Student: What is the starting design, and how does it sit on its target?

Tutor: It is a nanobody of 124 residues, modelled against rubredoxin from Betaproteobacteria.

Target sequence: MSDPGKKTLGAAGSETRSEGGGIGSGTDHGILGGAGPKMECGVCWQVYDPELGDEVWQIPPGTPFAALPPHWSCPHCSAQQERFLVLTE

Starting nanobody: QVQLVESGGGLVQAGDSLTLSCAASGRTFGILAMGWFRQHPGKEREFVASIRVSDGDTYYADSVKGRFTISRDDVKNMVYLQMNSLKPEDTAVYYCAARDLVLIGGIPQVKHYWGQGTQVTVSS

Backbone model:
Amino acid sequence: MSDPGKKTLGAAGSETRSEGGGIGSGTDHGILGGAGPKMECGVCWQVYDPELGDEVWQIPPGTPFAALPPHWSCPHCSAQQERFLVLTE
Amino acid sequence: QVQLVESGGGLVQAGDSLTLSCAASGRTFGILAMGWFRQHPGKEREFVASIRVSDGDTYYADSVKGRFTISRDDVKNMVYLQMNSLKPEDTAVYYCAARDLVLIGGIPQVKHYWGQGTQVTVSS
Repeated sequence: MSDPGKKTLGAAGSETRSEGGGIGSGTDHGILGGAGPKMECGVCWQVYDPELGDEVWQIPPGTPFAALPPHWSCPHCSAQQERFLVLTE
Repeated sequence: QVQLVESGGGLVQAGDSLTLSCAASGRTFGILAMGWFRQHPGKEREFVASIRVSDGDTYYADSVKGRFTISRDDVKNMVYLQMNSLKPEDTAVYYCAARDLVLIGGIPQVKHYWGQGTQVTVSS
């Protein structure tokens, strides 16, 4: 279900992805879903979810916000990365 | 901590206008922005509009641009959504949201607060 319609809902704050390291796996990149917090555009509230990546910029799932290309900007409003806020919950 | 109470929803006919209101109360210092989201039957919530507290800057989803207007009363921590030229496609539960600044371990992060929602139904 890679439905673009999932783009905005903070569905009751319940779906914080688990950040547990894979026990003994050693692969912090990829399988774990522990790619760091969701980040929210300070202008348009669009959420960058590291678990999902970003289809517009072809950022693969599992990419932490800090690992985004330096020129990446909000796919919806073009706000610069400095405008993004760490989203708790 | 922060309570949001929506009002103004109801049943209207296509082409009508409706104004939603949202009152923020409680510990409202630190609110950075307020906005509206909506949830259509069987779908996820989607962004509608927001207004930044520091300067009043607004942003709208494309589907409502030109028809909806968000505004805020700076003194009362009230936000309004004026909805004009309503269509059956605007039928949804509308939620007020606030972006609050919180400190976790001294580190600033944002948290959303949500109202309970108000139903808007637009009949043809």

Numbering runs sequentially along each chain, without an antibody scheme. All structures and outcomes here are computed, not measured: each effect comes from comparing how a model rates the predicted interfaces.

The target's Trp45 is surrounded by the nanobody's Ala33, Phe37, Phe47, Ser50, Ala97, Arg99 and His112. The last two also bond to the target's Glu40, while the CDR3 loop pairs its backbone with the target's Val86 and Thr88. Each candidate is compared with the incumbent, the best design so far.

Student: What does Ser50→Leu do in the nanobody's CDR2?

Tutor: It makes binding less likely, by the model. Ser50 rests against the target's Trp45, and with leucine no reliable pose emerges. The larger side chain may crowd the indole ring.

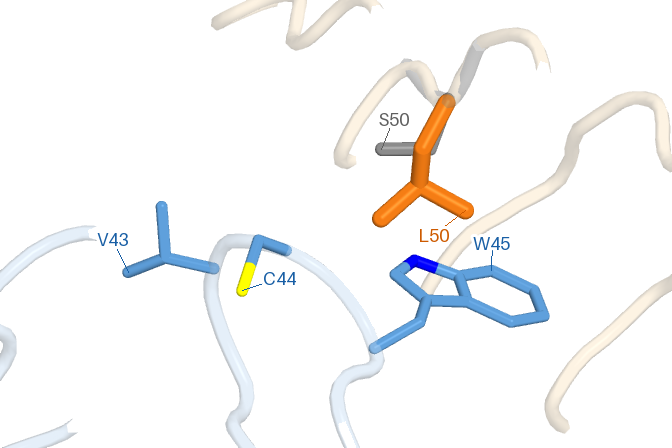
Ser50→Leu overlaid on the earlier pose near Val43, Cys44 and Trp45, with the old side chain gray, the new one orange and target residues blue. Here and below, any dashes link polar atoms that lie close in one sampled model; the text counts only contacts that most of the models share.

Student: And Arg52→Asp with Tyr59→His, both in CDR2?

Tutor: The predicted chance of binding is about the same, so the incumbent stays. Arg52 lies near the target's like-charged Arg83, but aspartate finds no lasting partner. His59 touches the target's Val43, whereas tyrosine meets Cys44 and Cys77. Relief of repulsion could be offset by lost packing, though the pair cannot be disentangled.

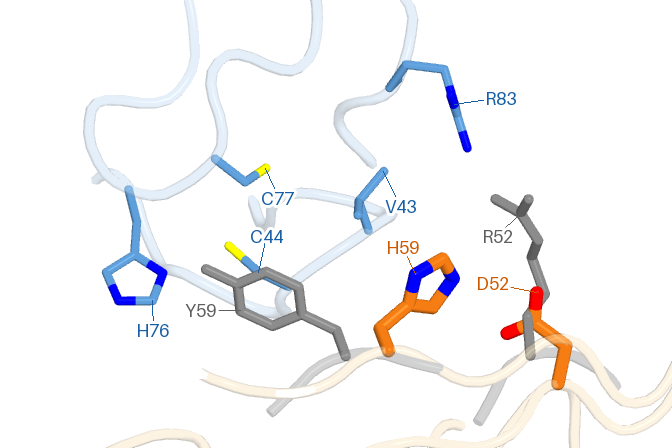
Arg52→Asp and Tyr59→His with target Val43, Cys44, His76, Cys77 and Arg83.

Student: What about Val110→Lys in CDR3?

Tutor: This candidate is less likely to bind, by the model. Val110 nestles against the target's Leu85 and Leu87 while its backbone pairs with Val86 and Thr88. Lysine leaves the placement uncertain, plausibly because a long, charged side chain suits those leucines poorly.

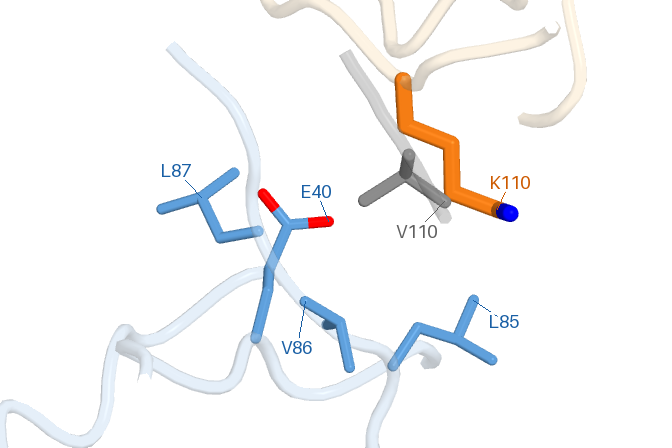
Val110→Lys beside target Glu40, Leu85, Val86 and Leu87.

Student: And Val110→Ala?

Tutor: The model again finds binding less likely, and cannot settle on a pose. Alanine is nonpolar, but probably too small to cover the two leucines, and it favors a strand shape less than valine does.

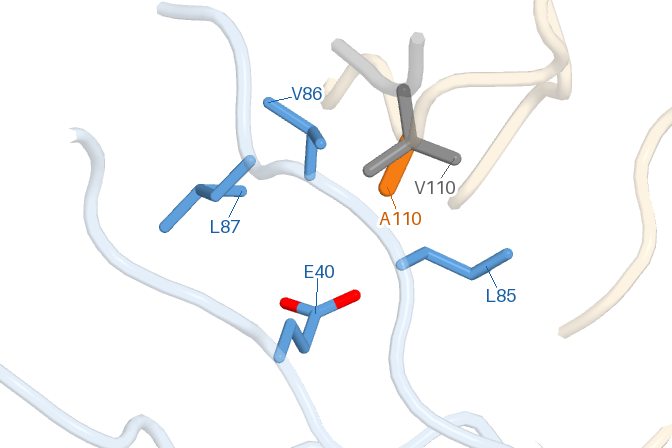
Val110→Ala beside target Glu40, Leu85, Val86 and Leu87.

Student: How does Val110→Phe fare together with His112→Tyr, also in CDR3?

Tutor: Binding becomes less likely in the prediction. His112 hydrogen-bonds to the target's Glu40 and touches Trp45, but with both mutations there is no dependable pose. Either enlarged side chain could be too bulky.

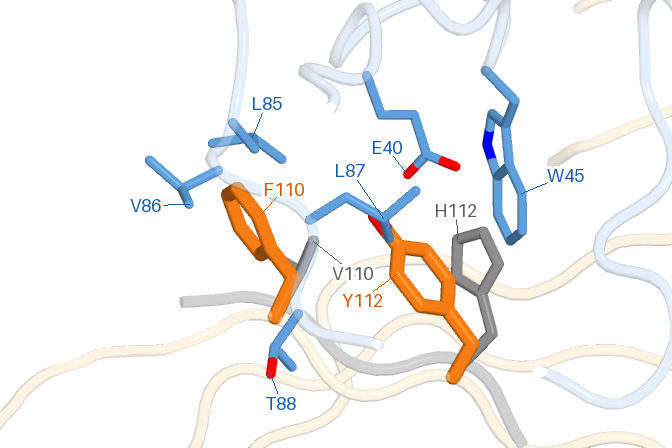
Val110→Phe and His112→Tyr overlaid on the earlier pose near target Glu40, Trp45 and Leu85 through Thr88.

Student: What happens with Arg99→Ile in CDR3?

Tutor: By the model, it is less likely to bind. Arg99 forms a salt bridge with the target's Glu40, hydrogen-bonds to the backbone of Cys41 and Gly42, and lies against Gly42, Trp45 and Leu85. With isoleucine the pose is unresolved. A shorter, branched side chain may fit this space badly.

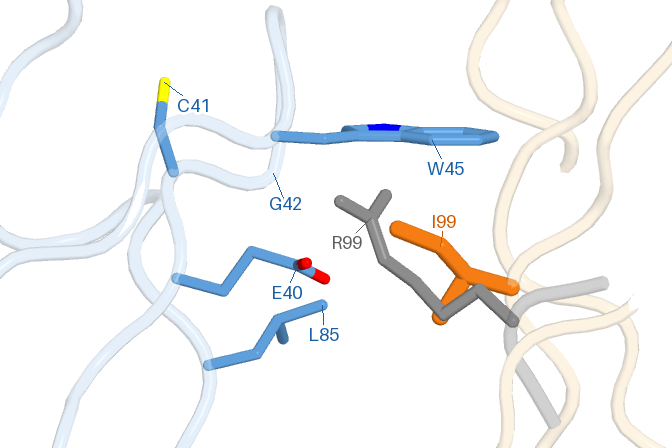
Arg99→Ile among target Glu40, Cys41, Gly42, Trp45 and Leu85.

Student: And Gly35→Arg in CDR1?

Tutor: That lowers the modelled likelihood of binding. Gly35 just grazes the target's Trp45, and arginine yields no trustworthy placement. Having no side chain may be what leaves room for the ring.

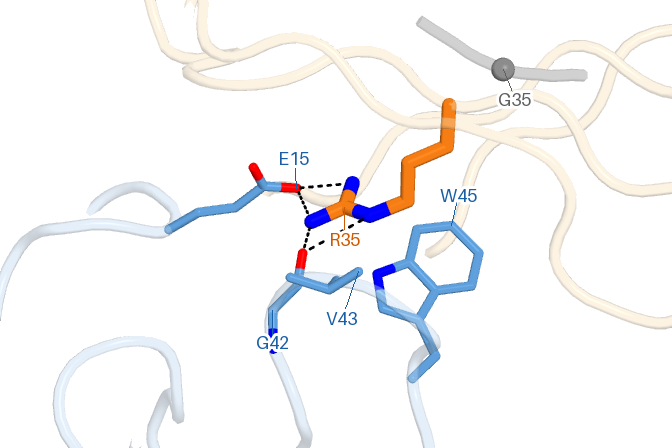
Gly35→Arg near target Glu15, Gly42, Val43 and Trp45.

Student: What about Arg52→Leu in CDR2 with Ala98→Leu in CDR3?

Tutor: The pair is less likely to bind, by the model. It removes the positive charge near the target's Arg83 and enlarges a residue that only brushes Trp45, and the pose becomes uncertain. Crowding at position 98 is possible, but neither mutation is isolated.

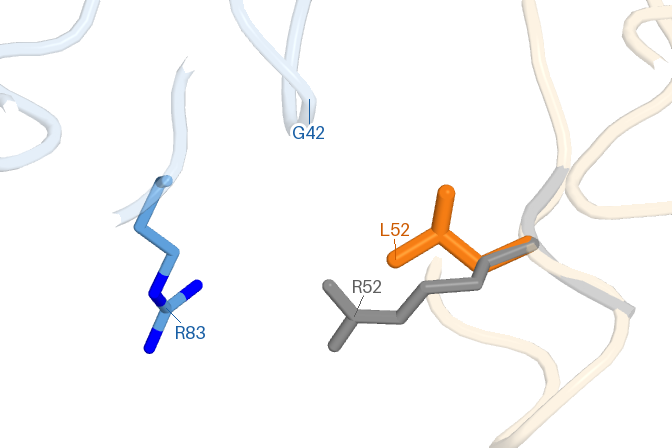
Arg52→Leu overlaid on the earlier pose near target Gly42 and Arg83.

Student: And Arg99→Ala with Val102→Gln, both in CDR3?

Tutor: The model rates binding as less likely and offers no firm pose. Alanine cannot span arginine's space beside the target's Gly42 and Trp45. Val102 hardly meets the target's Thr88, so I suspect position 99, though glutamine may contribute.

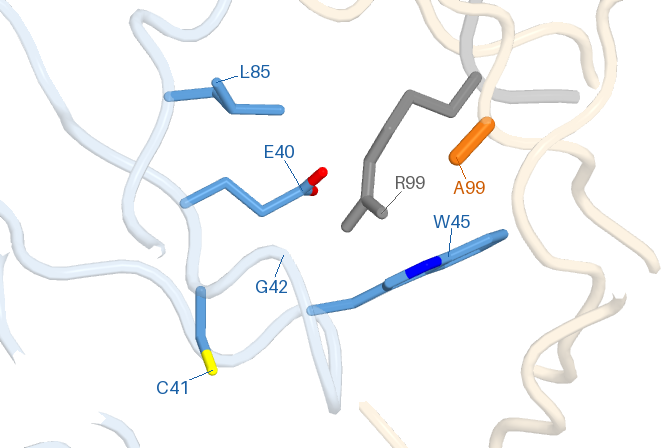
Arg99→Ala among target Glu40, Cys41, Gly42, Trp45 and Leu85.

Student: How does Tyr59→Arg do in CDR2?

Tutor: It too is predicted to be less likely to bind. Tyrosine's ring lies on the target's Cys44 and Cys77, and arginine gives no settled arrangement. This patch may prefer a ring to a flexible, charged chain, which also fits histidine being tolerated alongside Asp52.

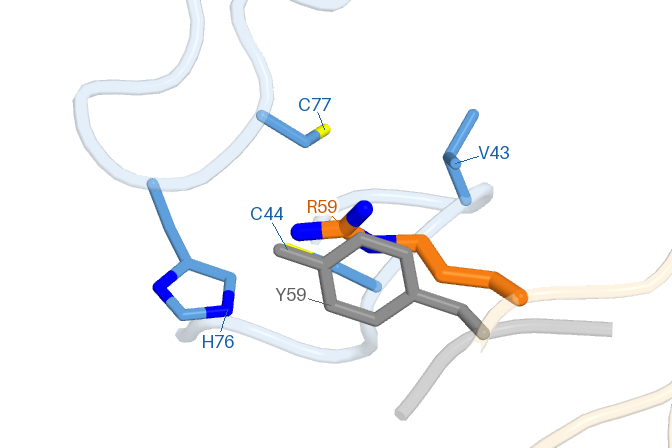
Tyr59→Arg near target Val43, Cys44, His76 and Cys77.

Student: What about Met34→Tyr in CDR1?

Tutor: This candidate is more likely to bind, by the model, and becomes the incumbent. Both residues make only glancing contact with the target's Trp45, so the contacts don't explain the gain. This position usually faces a nanobody's core, and the effect may be indirect.

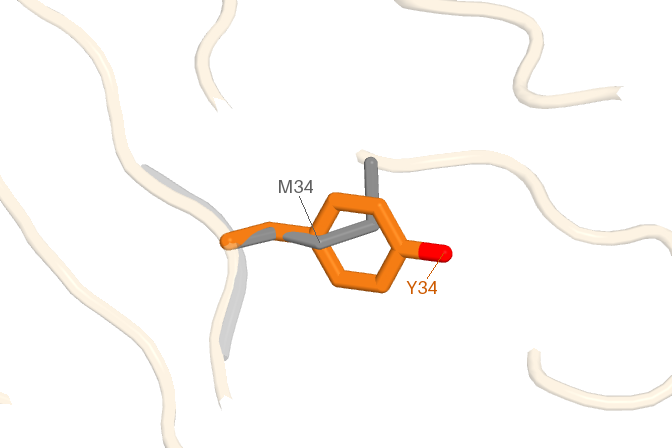
Met34→Tyr with the old binder overlaid on the new pose and no target residue close enough to draw.

Student: With Tyr34 in place, what does Arg99→Asn do?

Tutor: Binding is far less likely, by the model. Arginine's links to the target's Glu40, Cys41 and Gly42 give way to an uncertain pose. Asparagine is short and polar, and probably cannot replace the long chain lying along Gly42 and Trp45.

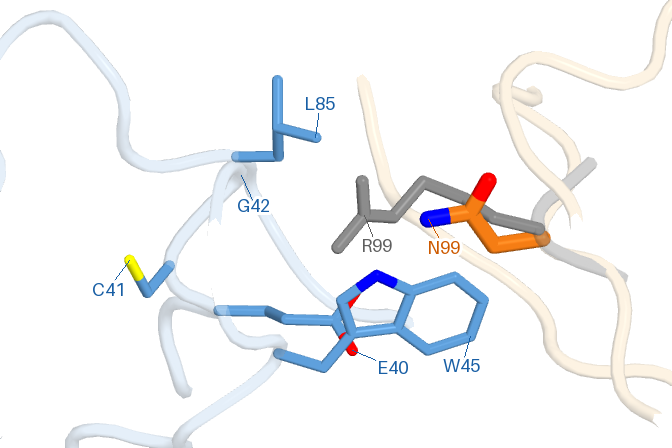
Arg99→Asn overlaid on the earlier pose among target Glu40, Cys41, Gly42, Trp45 and Leu85.

Student: And Leu103→Ile with His112→Asn in CDR3?

Tutor: Together they make binding more likely in the model, and both join the incumbent. Neither residue at 103 holds a steady target contact. Asn112 keeps histidine's hydrogen bond to the target's Glu40 and its contact with Trp45. The nanobody's Lys111 gains contact with the target's Thr88, while Val110 loses one hydrogen bond to it. A compact amide may fit better at 112, but the credit belongs to the pair.

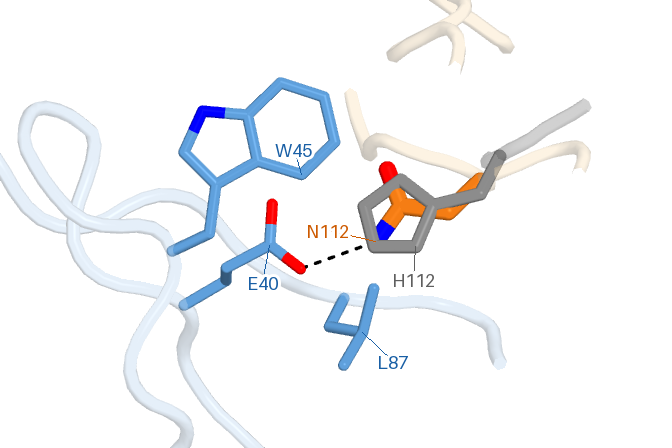
His112→Asn beside target Glu40, Trp45 and Leu87.

Student: What does Val110→Ile do on that background?

Tutor: The model judges it far less likely to bind. Yet isoleucine keeps the contacts with the target's Leu85 and Leu87 and the backbone pairing, and even restores the hydrogen bond to Thr88. The contacts don't account for the drop. Along with the other substitutions here, it suggests a fit closely matched to valine.

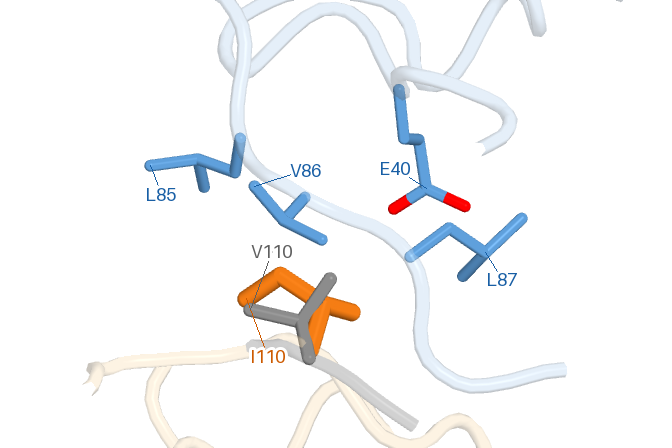
Val110→Ile beside target Glu40, Leu85, Val86 and Leu87.

Student: And Ile104→Leu in CDR3?

Tutor: The modelled likelihood of binding is essentially unchanged, and the incumbent keeps Ile104. Leucine has less contact with the target's Thr88, while the nanobody's Gln109 gains a hydrogen bond to that threonine. The two shifts may cancel.

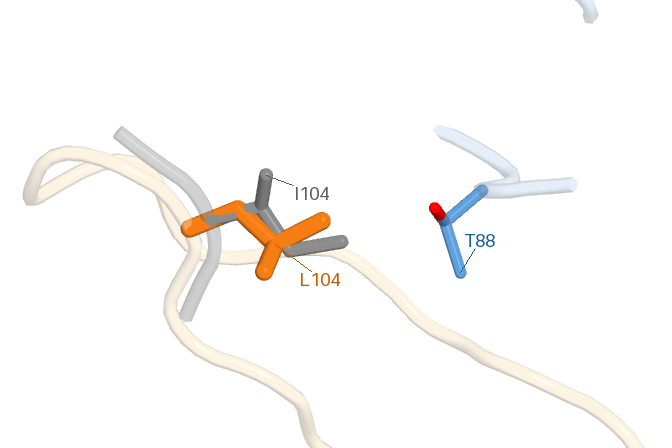
Ile104→Leu near target Thr88, with the old binder overlaid on the new pose.

Student: What about Gln109→Val in the same loop?

Tutor: It is less likely to bind, by the model. Both side chains touch the target's Val86 and Thr88, so the contacts give no clear reason. Glutamine's flexible, polar end may suit this spot better.

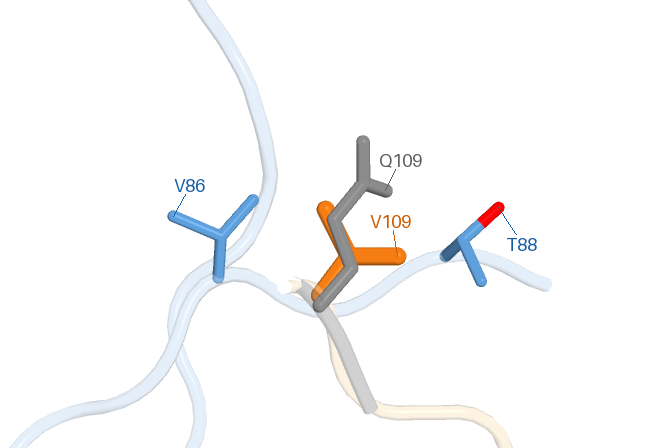
Gln109→Val near target Val86 and Thr88, with the old binder overlaid on the new pose.

Student: And Arg99→Asn combined with Gln109→Tyr?

Tutor: Predicted binding becomes far less likely. Asn99 hydrogen-bonds to the target's Glu40 and touches Trp45, but loses the salt bridge and the contacts with Cys41, Gly42 and Leu85. Tyr109 still meets Val86 and Thr88, while the nanobody's Phe47 loses contact with Trp45. Asn99 alone also fares badly on the previous incumbent, making it the likelier cause.

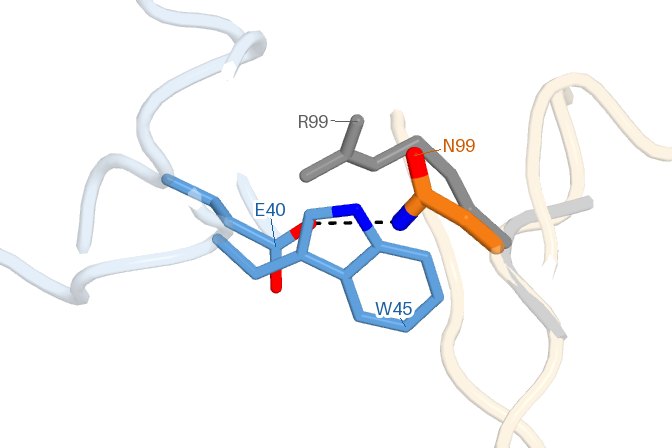
Arg99→Asn near target Glu40 and Trp45, with the old binder overlaid on the new pose.

Student: What happens with Arg99→Met?

Tutor: By the model, this candidate is more likely to bind, and it becomes the incumbent. Methionine gives up the salt bridge and the bonds to the target's backbone but still lies against Gly42 and Trp45. The nanobody's Asn112 gains a hydrogen bond to Trp45 and Val110 regains one to Thr88, though Tyr59 loses contact with Cys44, Val110 with Leu87, and Lys111 with Thr88. Since isoleucine, alanine and asparagine all appear in poorer candidates, I infer that a long, unbranched chain matters more than charge, at least with Asn112 present.

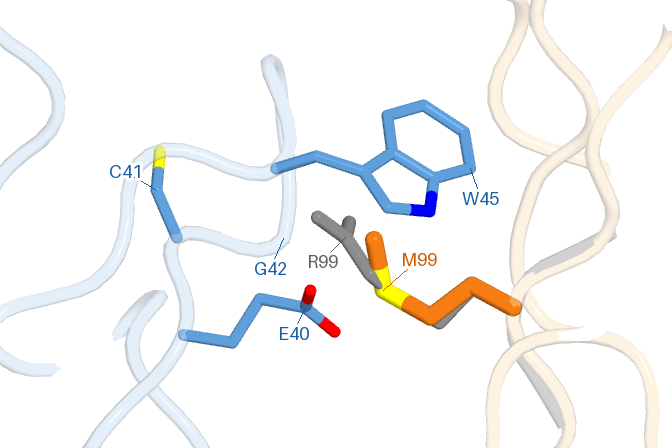
Arg99→Met among target Glu40, Cys41, Gly42 and Trp45, with the old binder overlaid on the new pose.

Student: Which design comes out best overall?

Tutor: The one carrying Met34→Tyr, Arg99→Met, Leu103→Ile and His112→Asn. By the model, it is far more likely to bind than the start, and its interface is predicted with confidence.

Final nanobody: QVQLVESGGGLVQAGDSLTLSCAASGRTFGILAYGWFRQHPGKEREFVASIRVSDGDTYYADSVKGRFTISRDDVKNMVYLQMNSLKPEDTAVYYCAAMDLVIIGGIPQVKNYWGQGTQVTVSS

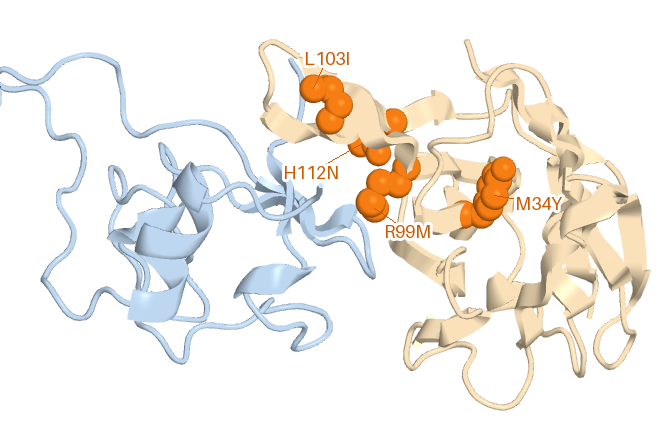
The whole final complex, with the target pale blue, the binder pale orange and side chains that differ from the start as orange spheres.

Student: So what does this target want from a binder?

Tutor: The predictions favor a close-fitting enclosure for the target's Trp45, made from the nanobody's aromatic Phe37 and Phe47, small Ser50 and Ala97, and a long, unbranched residue at 99, preferably methionine. Position 35 does better as glycine than as arginine. At 112 they favor a compact polar side chain that can hydrogen-bond to the target's Glu40 and Trp45.

They also favor backbone pairing with the target's Val86 and Thr88, with valine at the nanobody's 110 against Leu85 and glutamine at 109. A ring at 59 suits the patch around the target's Val43 and Cys77, and Tyr34 helps for reasons the contacts leave open.

The things to avoid, by the model, are added bulk around Trp45, short or branched side chains at 99, arginine at 59, and replacing Val110, even with something as similar as isoleucine.